The target is a bacterial DUF4145 domain-containing protein.

Target sequence: MNNFERTYFGDSIFSSIGRALTISTRFENGCKMLAVILGLKERPLFENEKKFNGFIKELYRKQLVKDIEKILNSKNDDGHFLHIARQSRNEIVHEFTRGLDAPIDLLPKDEIKNLDSRLIELVENISLGDLFISLILSRLTKEAIPNSQFINNYRNRILEWVMDRTE

Starting nanobody, numbered sequentially along the chain: QVQLVESGGGLVQAGGSLRLSCVVSFSSISIYPVGWYRQAPGKQRELVAAIDRFGDTDYVDSVKGRFTISKDNAKKTVYLQMNSLKPEDTADYFCNLGRKSSFDPDVWGQGTQVTVSS

Modelled complex:
């Protein structure tokens, strides 16, 4: 039993997983921020600070699926790219690392390639959601609109950052 | 949108050599597998050689031992070294990514013509 043994190769994979979790958290937080903004537009007047703080607290307690439903103004559609991003984040958080307490070096080469490919796919899905939410948030906060070259490279920059690309 | 620019083709006598280059912009050859494809007049485009992000390569049988795919991730460039060229290698040569996101369009460059004379 080789559980909890560190290897150089394993460490590089865990670095990519950690960055994938970071992008997942960024997407989730962006969705939360946007959903809270939309929720506040529905209830602009409050009797006192205590009721305002209570309302805010309830908005922050909602699950990601509910935040996305509010953003889309529709019930869950598993085929929508924001929900695909949510499902991809859920896989990274709950499923992707099962069994990786054993050294990754012991896996067959094709299983290592499948793991790597799956991580790329999950990050692809999340990066599309993240781009969309980030652009809306930039618009709502009246920040400068990124140029088209930045937008066209955005998702590729995330993928390279997560997967430990040279440069 | 992904941009692919092929170069290095030309006219060469049988037995000769050419080196093709492909510069990829707005995507990454360090993440996605990349391949060289060829298309002769009236035929379907076929994969000739591929390289994945781990550096593992694959070739169609007709070019094994004669063609070598390689890449330079820093220059975003993929190469095809073609040796011992034969008239049946005559075609337009294209590079493209072998795997794409489900949301990305399938875009091809102009290609580079290779003509092998006897």

All structures and binding changes described here are computed predictions, not experimental observations.

## Round 1: positions 52 and 103

The binder receives D52->K and F103->I. In CDR2, D52 forms a salt bridge with target K113, while F103 in CDR3 rests against target F81 and L128. Predicted affinity falls sharply. K52 finds no stable partner, I103 keeps only L128, and binder D56 loses its bridge to target K109. Placing a positive charge near these lysines probably hurts, as may shrinking the hydrophobic side chain.

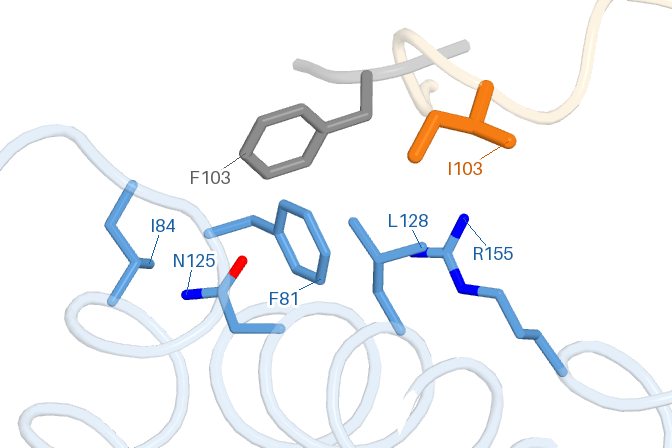
F103->I near target F81, I84 and L128, with the old side chain gray, the new one orange and target residues blue. Dashes in these pictures mark polar contacts in a single prediction; the text counts only contacts that most of the models share.

## Round 2: positions 27 and 101

S27->K changes a CDR1 serine that grazes target N156, and S101->L a CDR3 serine lying against target E124. The modelled interaction gets weaker. K27 now leans on N156 and L101 reaches target R155 and L159 as well, but binder S28 loses its hydrogen bond to target E160. The added bulk may unsettle the loops despite the extra contact.

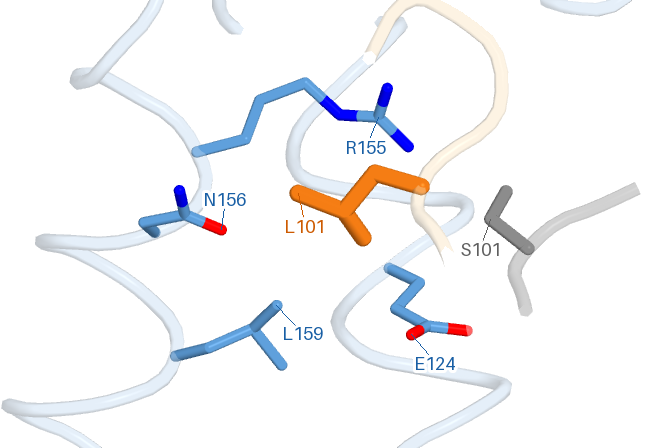
S101->L beside target E124, R155 and L159.

## Round 3: positions 28 and 56

S28->T replaces the CDR1 hydrogen-bond partner of target E160, and D56->S removes a CDR2 carboxylate bridging target K109 and K113. The variant is a much poorer predicted binder. The pose shifts, T28 has no lasting contact, and S56 only hydrogen-bonds to K109. Binder D52 also parts from K113, so lost charge pairing is a plausible cause.

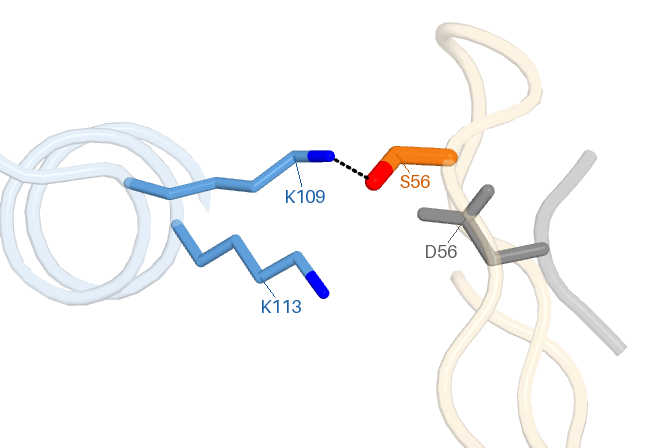
D56->S beside target K109 and K113.

## Round 4: positions 28 and 52

S28->R enlarges the serine bonded to target E160, and D52->E lengthens the acid paired with target K113. Predicted binding is greatly reduced, and the model cannot place the nanobody reliably. Both charges look suitable for their partners, so side-chain length may be the difficulty, but there are no trustworthy contacts to test this.

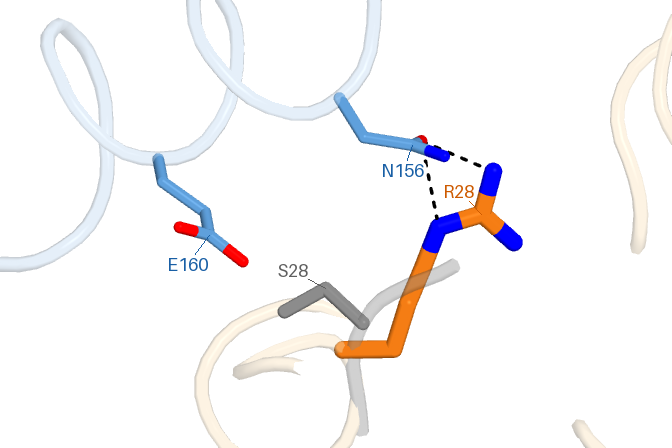
S28->R near target N156 and E160.

## Round 5: positions 26, 30 and 54

The substitutions are F26->Q, S30->A and F54->Y. In CDR1, F26 lies against target N153 and S30 brushes target E160; in CDR2, F54 covers target K113 and D116. Predicted affinity falls. Y54 stays on K113 and hydrogen-bonds to D116, but Q26 only skims the target and A30 has no persistent contact. A looser CDR1 may outweigh the new bond.

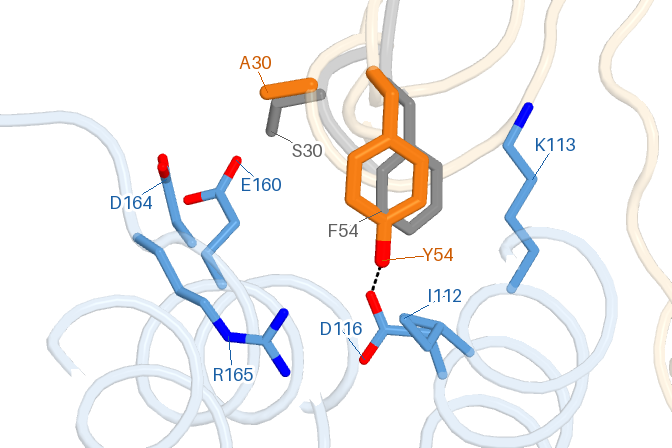
F54->Y and S30->A with target K113, D116, E160 and D164.

## Round 6: positions 34 and 101

V34->M alters a CDR1 residue with no regular target contact, and S101->G removes the side chain lying against target E124. The modelled interaction gets stronger, and this variant becomes the working design. The G101 backbone hydrogen-bonds to E124, and neighbouring K100 settles against target I120. Glycine's flexibility may let CDR3 sit closer. M34 remains out of contact, although an indirect contribution cannot be excluded.

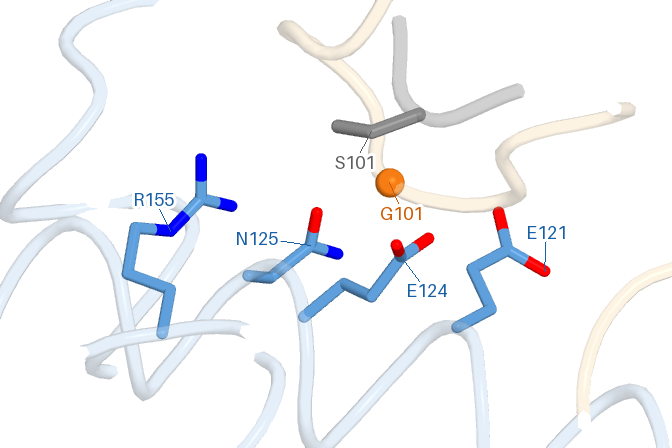
S101->G among target E121, E124, N125 and R155.

## Round 7: positions 102 and 103

S102->L replaces a CDR3 serine whose side chain and backbone hydrogen-bond to target N125. F103->Y adds a hydroxyl to the ring nestled among target F81, I84 and L128. Predicted binding is strongly reduced. L102 loses the N125 bonds, Y103 loses I84, and binder R99 and K100 give up polar contacts with target E124. The loop seems to need a polar residue followed by a nonpolar one here.

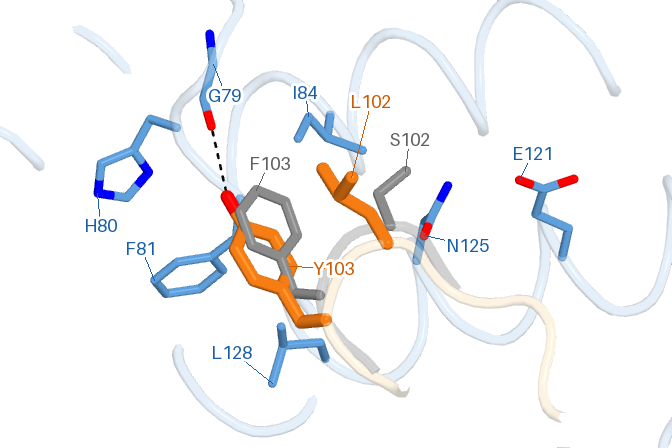
F103->Y and S102->L near target F81, I84, N125 and L128.

## Round 8: positions 28, 32 and 53

This round combines S28->P, Y32->F and R53->A. The S28 backbone hydrogen-bonds to target E160, Y32 in CDR1 does so to target E124, and R53 in CDR2 pairs with target D116 and bonds to the M163 backbone. Predicted affinity drops steeply, and no dependable binding geometry emerges. Each substitution removes a hydrogen-bond donor, so any of them could be responsible.

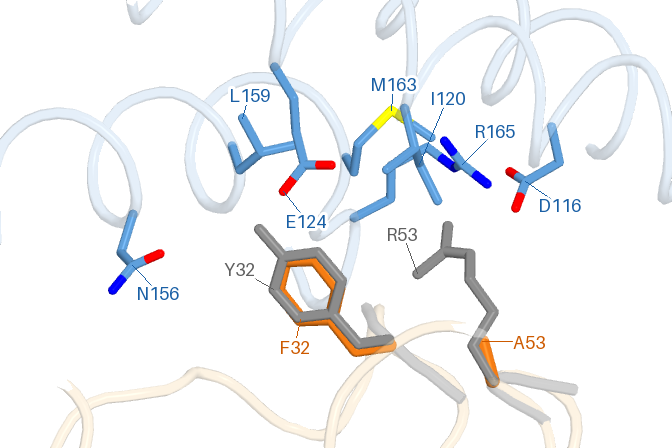
R53->A and Y32->F overlaid on the working design's pose, near target D116, E124 and M163.

## Round 9: positions 27, 54 and 102

The substitutions are S27->Y, F54->Y and S102->T. S27 lightly touches target N156 and E160, F54 lies against target K113 and D116, and S102 hydrogen-bonds to target N125. The result is a better predicted binder and becomes the working design. Y54 again hydrogen-bonds to D116, T102 preserves the N125 bonds, and Y27 merely grazes N156. The Y54 hydroxyl plausibly helps, but it also appears in round 5, where predicted affinity falls, and cannot be credited alone.

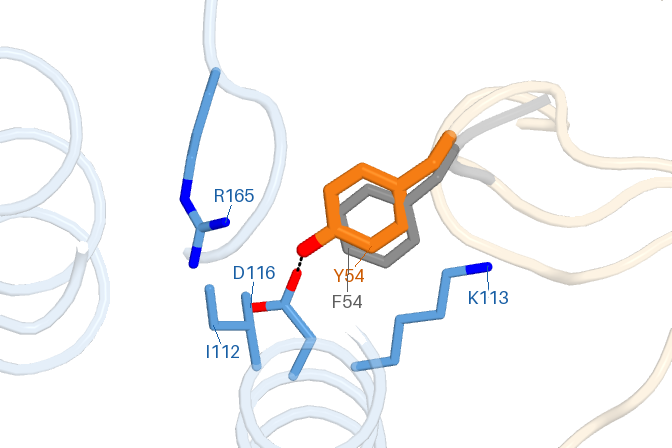
F54->Y beside target I112, K113 and D116.

## Round 10: positions 101 and 103

G101->V adds a branched side chain where the backbone bonds to target E124, and F103->D puts an acid against target F81, I84 and L128. The modelled interaction gets much weaker. Both new residues only skim target R155, and binder K100 loses its hold on target I120, E121 and E124. Aspartate probably suits the hydrophobic patch poorly, while valine may hinder the loop's close approach.

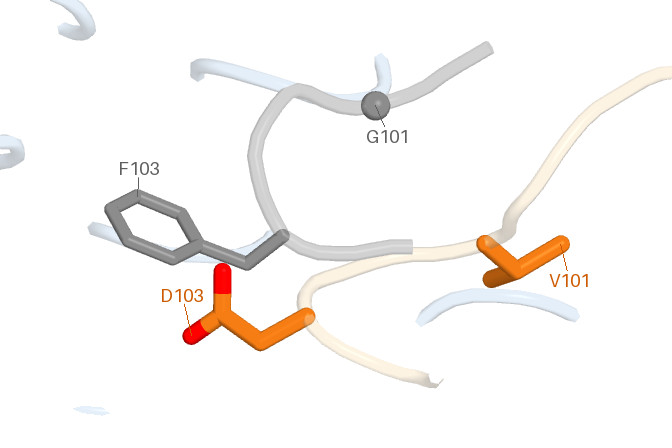
F103->D and G101->V, with the old binder overlaid on the new pose and no target residue near enough to draw.

## Round 11: positions 26 and 104

F26->G removes a ring resting on target N152 and N153, at a position whose backbone bonds to N156. D104->G removes a CDR3 acid that pairs with target R155 but also lies near E124. Predicted affinity falls a long way. The pose moves, G26 has no stable contact, and G104 only brushes E124. Losing anchors in separate loops at once probably explains the movement.

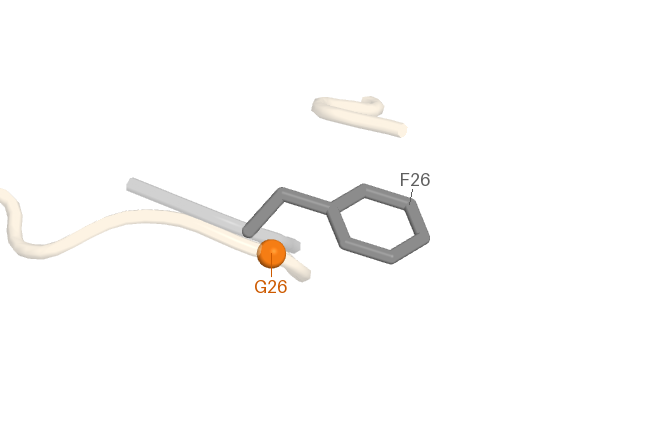
F26->G, with the old binder overlaid on the new pose and no target residue near enough to draw.

## Round 12: positions 28, 32 and 54

The binder takes S28->Y, Y32->M and Y54->T. S28 sits against target E160 and bonds through its backbone to N156, while Y32 and Y54 hydrogen-bond to target E124 and D116 respectively. Predicted binding is much reduced, with the nanobody's placement left uncertain. Crowding at position 28 or the loss of either tyrosine could contribute, but contacts cannot settle the matter.

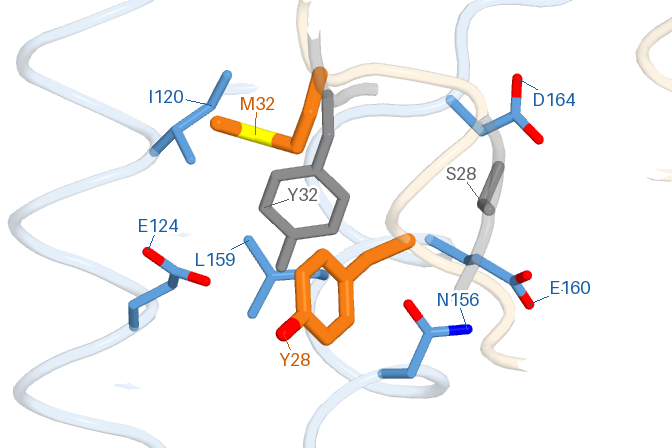
Y32->M and S28->Y overlaid on the working design's pose, near target E124, N156 and E160.

## Round 13: positions 26, 32 and 102

F26->G, Y32->N and T102->L are made together. F26 contacts target N152, N153 and N156, Y32 rests on and hydrogen-bonds to target E124, and T102 bonds to target N125. The modelled interaction gets weaker. G26 retains only glancing contact, N32 keeps the hydrogen bond without the packing, and L102 meets target I84 but holds N125 by backbone alone. Binder R99 also loses its bridge to E124. New contacts from Y27 to target E124 and L159 apparently compensate only in part.

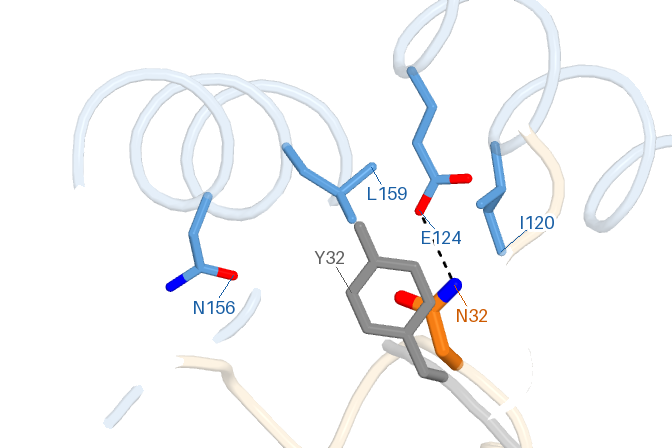
Y32->N near target I120, E124 and L159.

## Round 14: positions 54 and 104

Y54->L replaces the ring that lies on target K113 and bonds to D116, and D104->S replaces the partner of target R155. This is a far poorer predicted binder. L54 still touches K113 but loses the D116 bond, and S104 hydrogen-bonds to target E124 instead of pairing with R155. Together with round 11, this suggests that the salt bridge is worth more than relief from repulsion by E124.

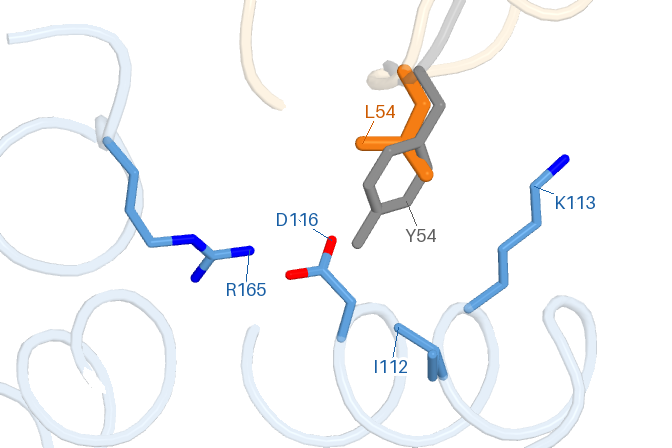
Y54->L beside target K113 and D116.

## Round 15: positions 27, 52 and 56

The substitutions are Y27->Q, D52->S and D56->G. Y27 has only a light contact with target N156, whereas D52 pairs with target K113 and D56 with K109 and K113. Predicted affinity falls sharply, and the model finds no convincing arrangement of the complex. Removing both acids is the likeliest cause, consistent with rounds 1 and 3, although Q27 is not tested separately.

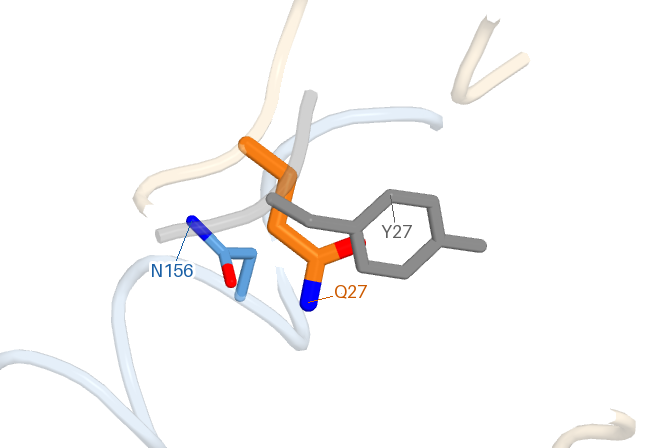
Y27->Q overlaid on the working design's pose, near target N156.

## What the target asks of a binder

The best design is that of round 9, carrying S27->Y, V34->M, F54->Y, S101->G and S102->T. It is a better predicted binder than the starting nanobody, and its interface is modelled with confidence.

Final sequence: QVQLVESGGGLVQAGGSLRLSCVVSFYSISIYPMGWYRQAPGKQRELVAAIDRYGDTDYVDSVKGRFTISKDNAKKTVYLQMNSLKPEDTADYFCNLGRKGTFDPDVWGQGTQVTVSS

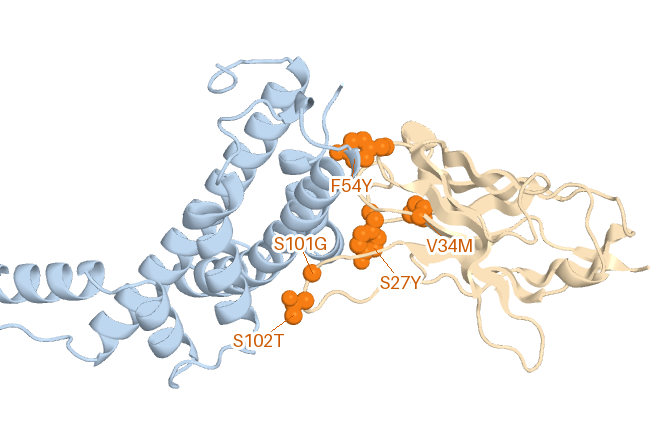
The final complex, with the target pale blue, the binder pale orange and side chains that differ from the start as orange spheres.

Since every round changes several residues, individual preferences remain inferences. In CDR2, the predictions favor aspartates at 52 and 56 facing target K109 and K113, with R53 and an aromatic residue at 54 against target D116. In CDR3, they favor R99, K100 and a glycine at 101 around target E124, a small hydroxyl side chain at 102 for target N125, phenylalanine at 103 for the target's F81, I84 and L128 patch, and aspartate at 104 for target R155. In CDR1, they favor F26 against target N152 and N153, serine at 28 beside target E160, and Y32 on target E124. Binder I31, never varied, supplies hydrophobic contact with target I120, L159 and M163.

The changes to avoid, on these predictions, are removing or reversing the binder's acidic charges, enlarging position 28, placing bulky aliphatic side chains at 101 or 102, stripping the rings from 26, 32 or 54, and making 103 smaller or more polar.